Biochemist: The target is a DUF3310 domain-containing protein from Bifidobacterium.

Target sequence: MNKHWVNDPINSPDHYTRSHPGMECIDLTVDTSFCMGNAIKYLWRYHSKGRPVEDLEKARWYLCRCIERGERIAWTRQQRDMLSRLIGQAETVVDCPEYRVWRGIALGDLDSALYDLDQLIEQEENQ

Starting minibinder: MTYEEFEKEFRKIWEEAGVYNEELFDDAVDFIYENWFLNPEYTLEDVKERFKEAIEIAKEEQS

Structural biologist: All structures and binding outcomes here are computer predictions rather than measurements.

Biochemist: The first trial is A28->R, in the binder's second helix. What happens?

Structural biologist: It is strongly disfavored by the calculation. A28 rests against the target's F34, and with arginine no reliable binding pose emerges. A long, charged side chain probably cannot fit where a methyl group meets that ring.

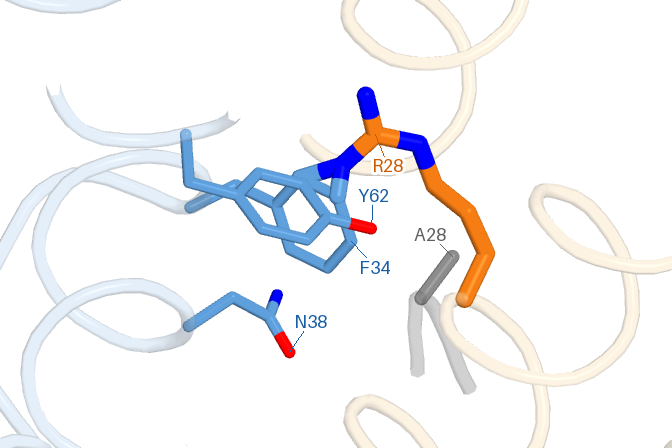
A28->R near the target's F34, N38 and Y62, with the old side chain gray, the new one orange and target residues blue. Each close-up shows one of several predicted models, with close polar atoms joined by dashes; some don't hold up in repeat predictions, and the text doesn't count them.

Biochemist: And I57->V, in the third helix?

Structural biologist: The modelled interaction gets much stronger, making this the current lead. Valine keeps isoleucine's contacts with the target's F34, C35 and W61, while the binder's E53 loses its salt bridge to target R69. The contacts don't explain the gain, though a smaller hydrophobic group may fit more comfortably.

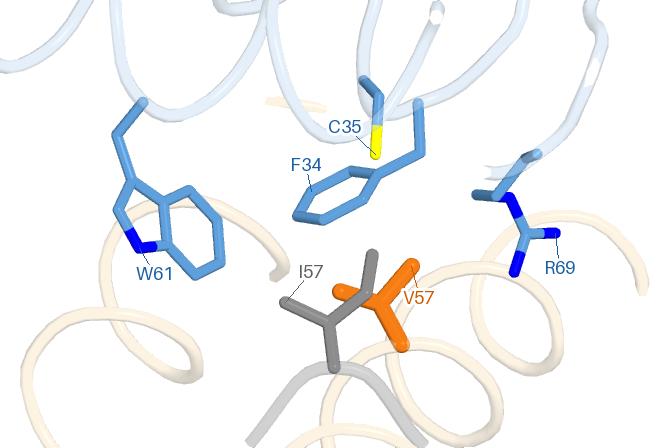
I57->V with the target's F34, C35, W61 and R69.

Biochemist: What about E4->D in the first helix with E60->Y in the third?

Structural biologist: The pair is expected to reduce affinity. Position 4 has no stable target contact either way. E60 forms a salt bridge with the target's R69, whereas tyrosine only grazes target E68. Losing that charge pairing is the likelier cause, though neither change is tested alone.

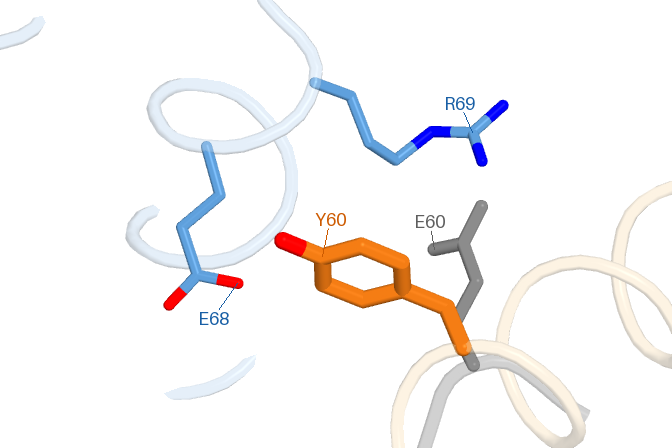
E60->Y with the target's E68 and R69.

Biochemist: How does F31->L, in the second helix, fare?

Structural biologist: It is computed to be unfavorable. Leucine still lies against the target's F34 and adds G37, and the binder's W36 gains a hydrogen bond to the backbone of target V30. The extra contacts don't account for the result; perhaps a flat ring suits this surface better.

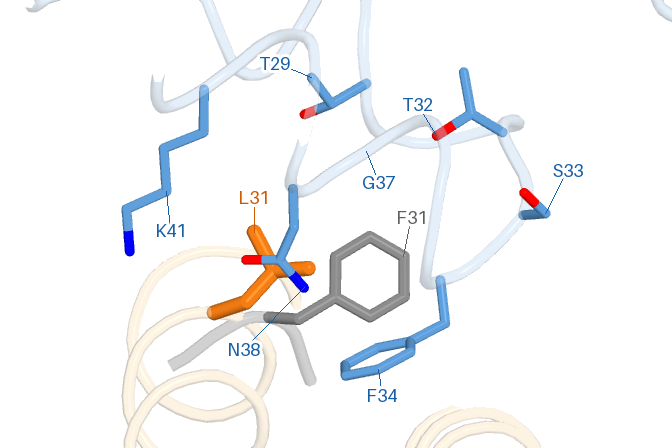
F31->L with the target's S33, F34, G37 and N38.

Biochemist: Next, E23->D and E34->H, both in the second helix?

Structural biologist: The modelled interaction gets weaker. The shorter aspartate loses E23's faint contact with the target's K58. Histidine gives up E34's packing against target W5 and just brushes I26. Either loss could matter.

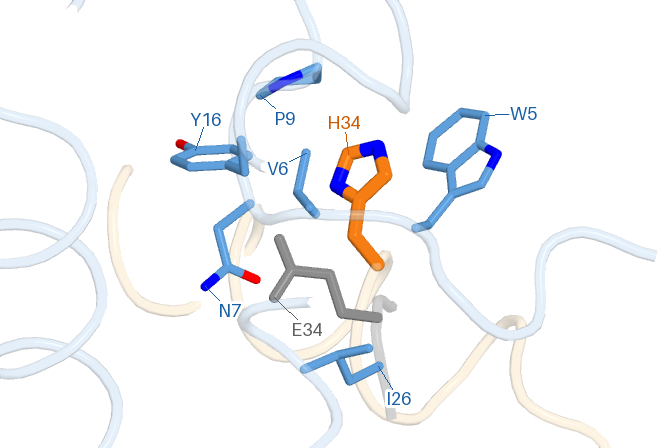
E34->H with the target's W5 and I26.

Biochemist: What does A54->L do in the third helix?

Structural biologist: It is expected to reduce affinity sharply. Leucine touches the target's F34 as alanine does, but the binder shifts and its E53 comes off that ring. As at position 28, there seems to be room only for something small.

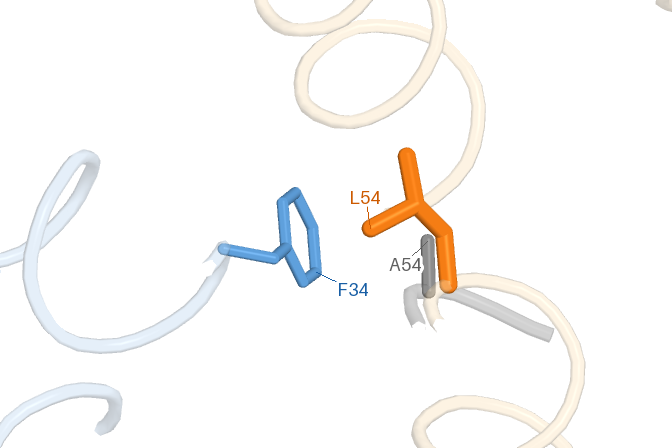
A54->L with the target's F34.

Biochemist: And F31->P together with E61->L, in the third helix?

Structural biologist: The calculation strongly disfavors them. Proline leaves the target's F34 and scarcely reaches N38, and the pose moves. Leucine keeps contact with target W61 but loses E61's salt bridge to R65, along with its like-charge neighbor E68. Proline may distort the second helix, but the effects can't be separated.

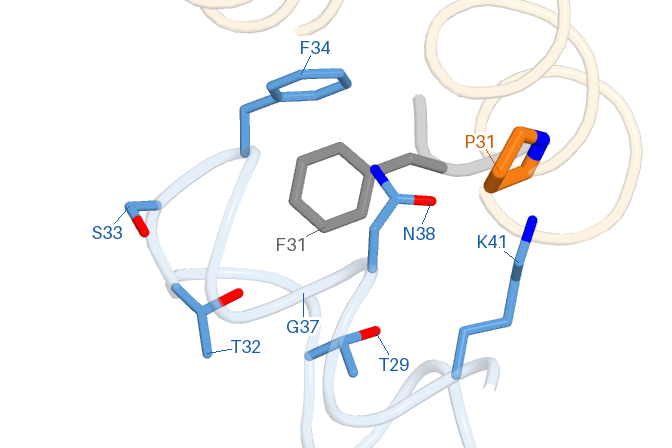
F31->P with the target's F34 and N38.

Biochemist: This trial combines D26->E, D27->E and F37->H in the second helix with E61->R. The result?

Structural biologist: The set is computed to be highly unfavorable, and no dependable pose is found. Binder D26 and F37 have no stable target contacts to lose. D27, though, hydrogen-bonds to the target's Y42 and Y62, which a longer side chain might disrupt. Arginine at 61 would also put a positive charge by target R65. Both are plausible causes.

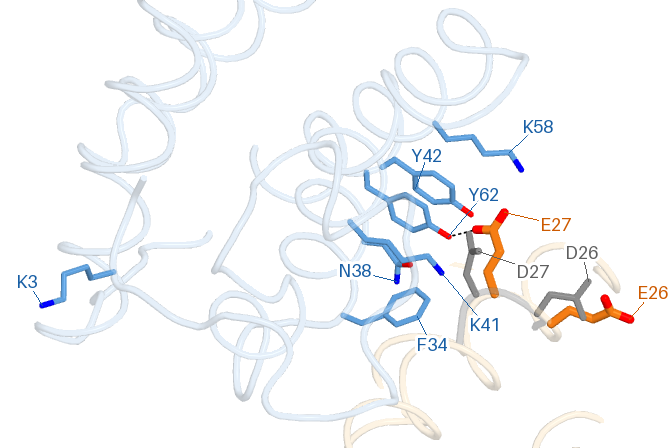
D27->E and D26->E with the target's K41, Y42, K58 and Y62.

Biochemist: What about N35->L, in the second helix?

Structural biologist: That change is expected to enhance affinity and joins the current lead. Asparagine only skims the target's I26 and V30, while leucine settles against V30. This greasy patch probably prefers a hydrocarbon to a polar amide.

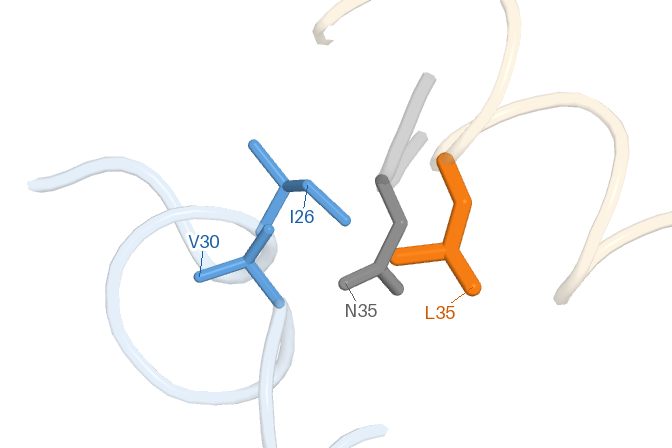
N35->L with the target's I26 and V30.

Biochemist: How about L24->I with F31->L, both in the second helix?

Structural biologist: Together they weaken the modelled interaction. Isoleucine keeps the target's F34 and W61 but loses Y62, and leucine 31 stays on F34. Binder L35 gains target I26, but binder D27 loses its salt bridge to K41 and binder E34 leaves W5. Since F31->L is already disfavored alone, this says little about isoleucine.

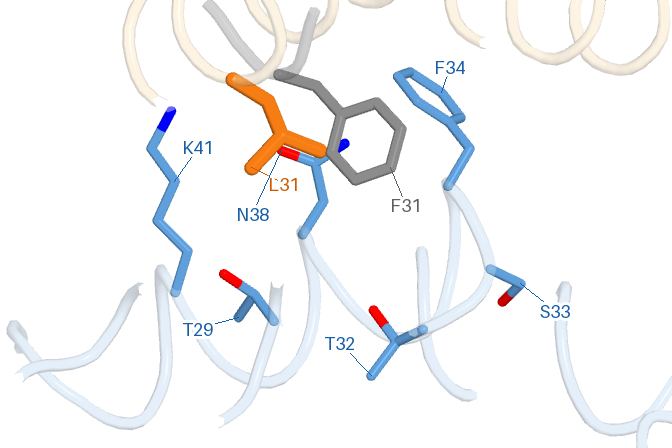
F31->L with the target's S33, F34 and N38.

Biochemist: And R50->M, in the third helix?

Structural biologist: It is disfavored by the calculation. R50 donates a hydrogen bond to the backbone of the target's T32; methionine cannot, and only grazes T32 and F34. Other contacts rearrange, with binder F31 gaining target T29 and G37 and binder V57 losing C35. The missing hydrogen bond is a likely cause.

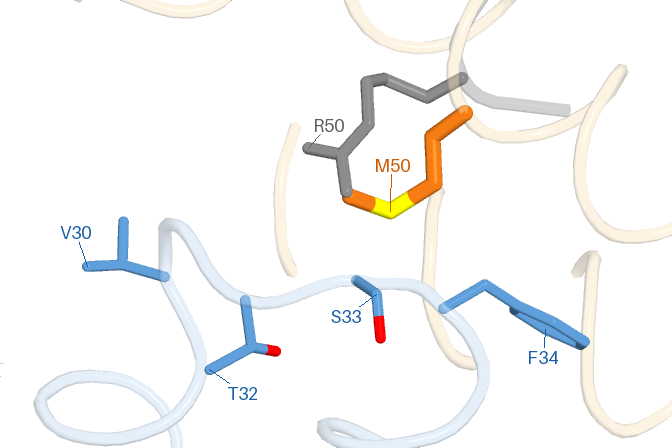
R50->M with the target's V30, T32 and F34.

Biochemist: What comes of N39->S, in the loop after the second helix, plus E61->Q?

Structural biologist: They are computed to be favorable, and both enter the current lead. Serine lightly touches the target's I26 as well as V30, and glutamine stays against target W61. Binder R50 gains a backbone hydrogen bond to target V30, though the D27 bridge to target K41 and the E34 contact with target W5 disappear. A neutral amide might avoid repulsion from target E68, but neither change can be credited alone.

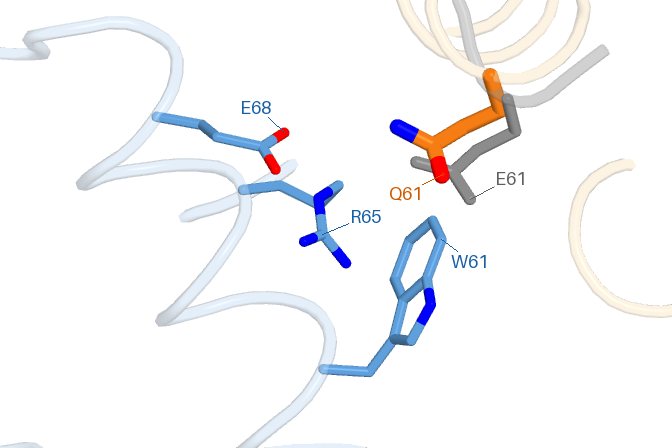
E61->Q with the target's W61, R65 and E68.

Biochemist: Now L24->P, L35->F, E53->L and E60->D, across the second and third helices?

Structural biologist: These are expected to reduce affinity greatly, leaving no credible pose. All replace contacting residues: L24 on the target's F34, W61 and Y62, L35 on V30, E53 on F34 and its backbone, and E60 paired with R69. A helix-breaking proline is a natural suspect, but the cause is unresolved.

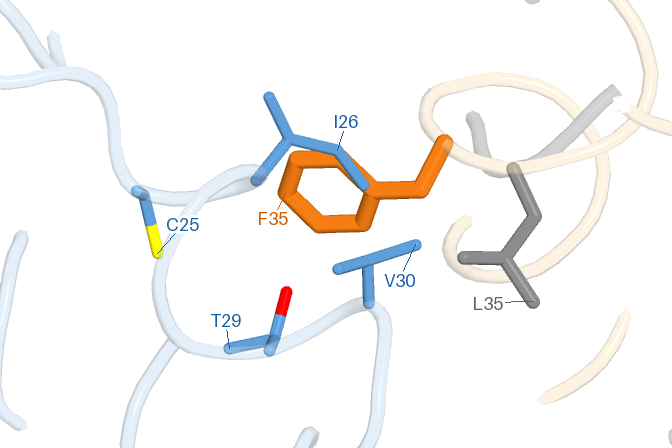
L35->F, with the variant laid onto the earlier design's pose, near the target's I26, T29 and V30.

Biochemist: What about R50->E with Q61->R?

Structural biologist: The modelled interaction gets far weaker. Glutamate cannot donate R50's hydrogen bonds to the backbone of the target's V30 and T32. Arginine 61 still contacts target W61, but may be repelled by R65. The binder shifts, and new contacts, including its E60 pairing with target R65, evidently don't compensate.

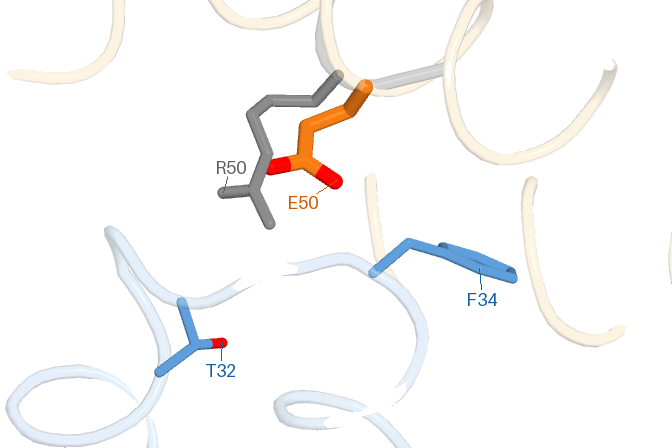
R50->E, with the old binder laid onto the new pose, near the target's T32 and F34.

Biochemist: How does F31->L alone do in the current lead?

Structural biologist: Again the calculation disfavors it. Leucine remains on the target's F34, and binder L35 picks up target I26, so no lost contact explains it. The repeated result suggests that phenylalanine's size or shape matters.

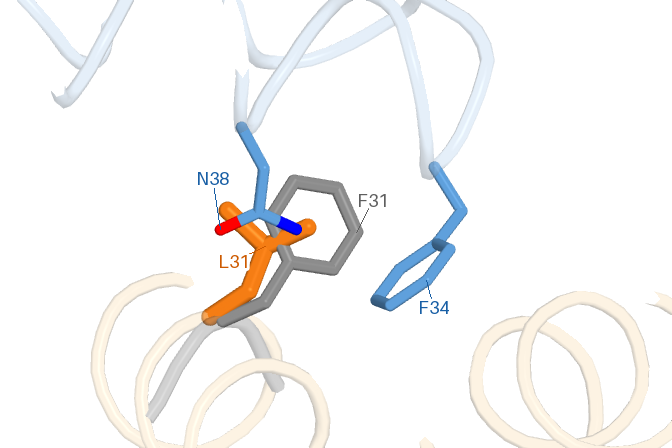
F31->L, with the old binder laid onto the new pose, near the target's F34 and N38.

Biochemist: And N21->S, in the loop before the second helix?

Structural biologist: Predicted affinity is essentially unchanged, so the current lead keeps asparagine. Neither side chain makes a lasting contact with the target.

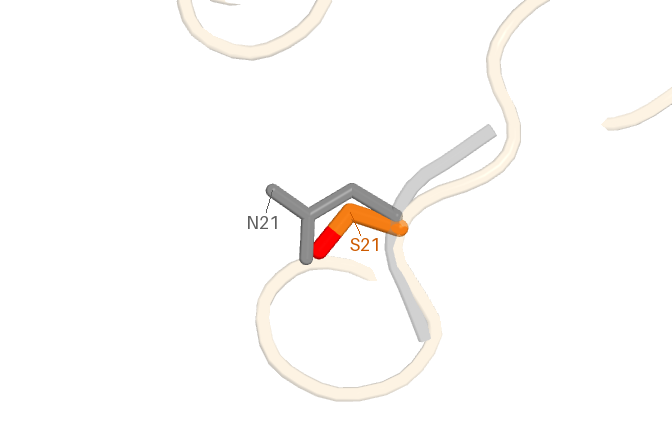
N21->S, with no target residue close enough to be drawn.

Biochemist: What happens with Y20->D and Y42->F in the loops, plus L24->I and E53->Q?

Structural biologist: The combination is favored by the calculation and becomes the current lead. Position 20 stays clear of the target, and isoleucine 24 keeps the target's F34 and W61 while losing Y62. Phenylalanine 42 sits against target V30, which tyrosine only brushed. Glutamine 53 retains its packing and backbone hydrogen bond with target F34 and adds S33. Binder F31 also gains target T29 and N38, and binder L35 gains I26. Better hydrophobic coverage may be responsible, but no single change is isolated.

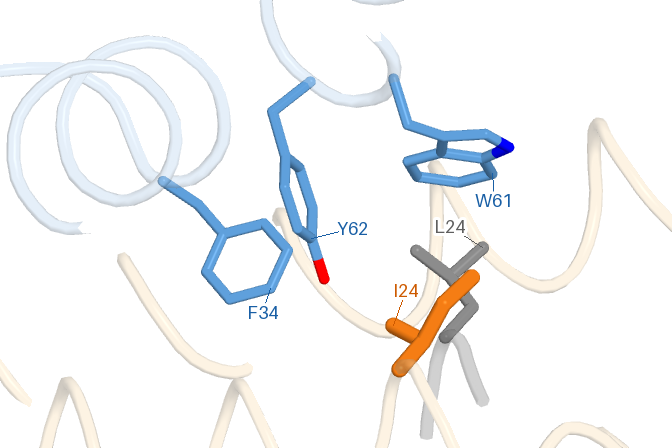
L24->I with the target's F34, W61 and Y62.

Biochemist: Which design is best overall?

Structural biologist: This one, with a confidently modelled interface and much stronger predicted binding than the start. It carries Y20->D, L24->I, N35->L, N39->S, Y42->F, E53->Q, I57->V and E61->Q.

Final sequence: MTYEEFEKEFRKIWEEAGVDNEEIFDDAVDFIYELWFLSPEFTLEDVKERFKQAIEVAKEQQS

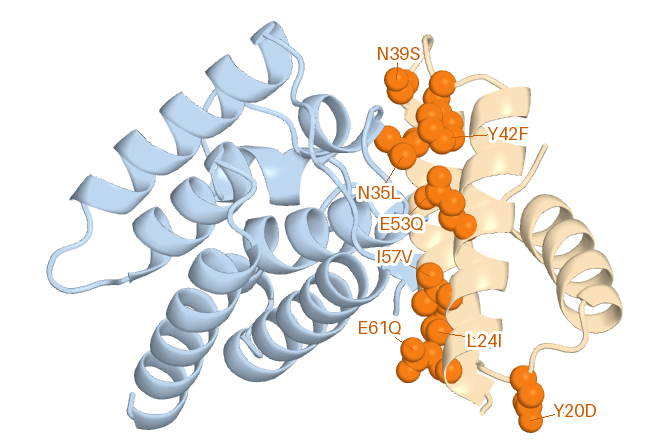
The final complex, with the target pale blue, the binder pale orange and side chains that differ from the start as orange spheres.

Biochemist: So what does this target want from a binder?

Structural biologist: The predictions favor a close hydrophobic fit around the target's F34: alanines at binder positions 28 and 54, phenylalanine at 31 and an aliphatic residue at 24. Nearby, valine is preferred to isoleucine at 57, against target C35 and W61. The target's I26 and V30 patch suits leucine at binder 35, joined by L38 and F42.

Polar contacts surround this core. Binder D27 hydrogen-bonds to target Y42 and Y62, binder R50 to the backbone of V30 and T32, and binder Q53 to that of F34. The binder's E56 and E60 pair with target R69, and its Q61 lies on W61.

The predictions argue against bulk at binder 28 or 54, leucine at 31 and losing the hydrogen-bond donor at 50. Helix prolines, arginine at 61 and replacing E60 also look risky, though those appear only alongside other changes.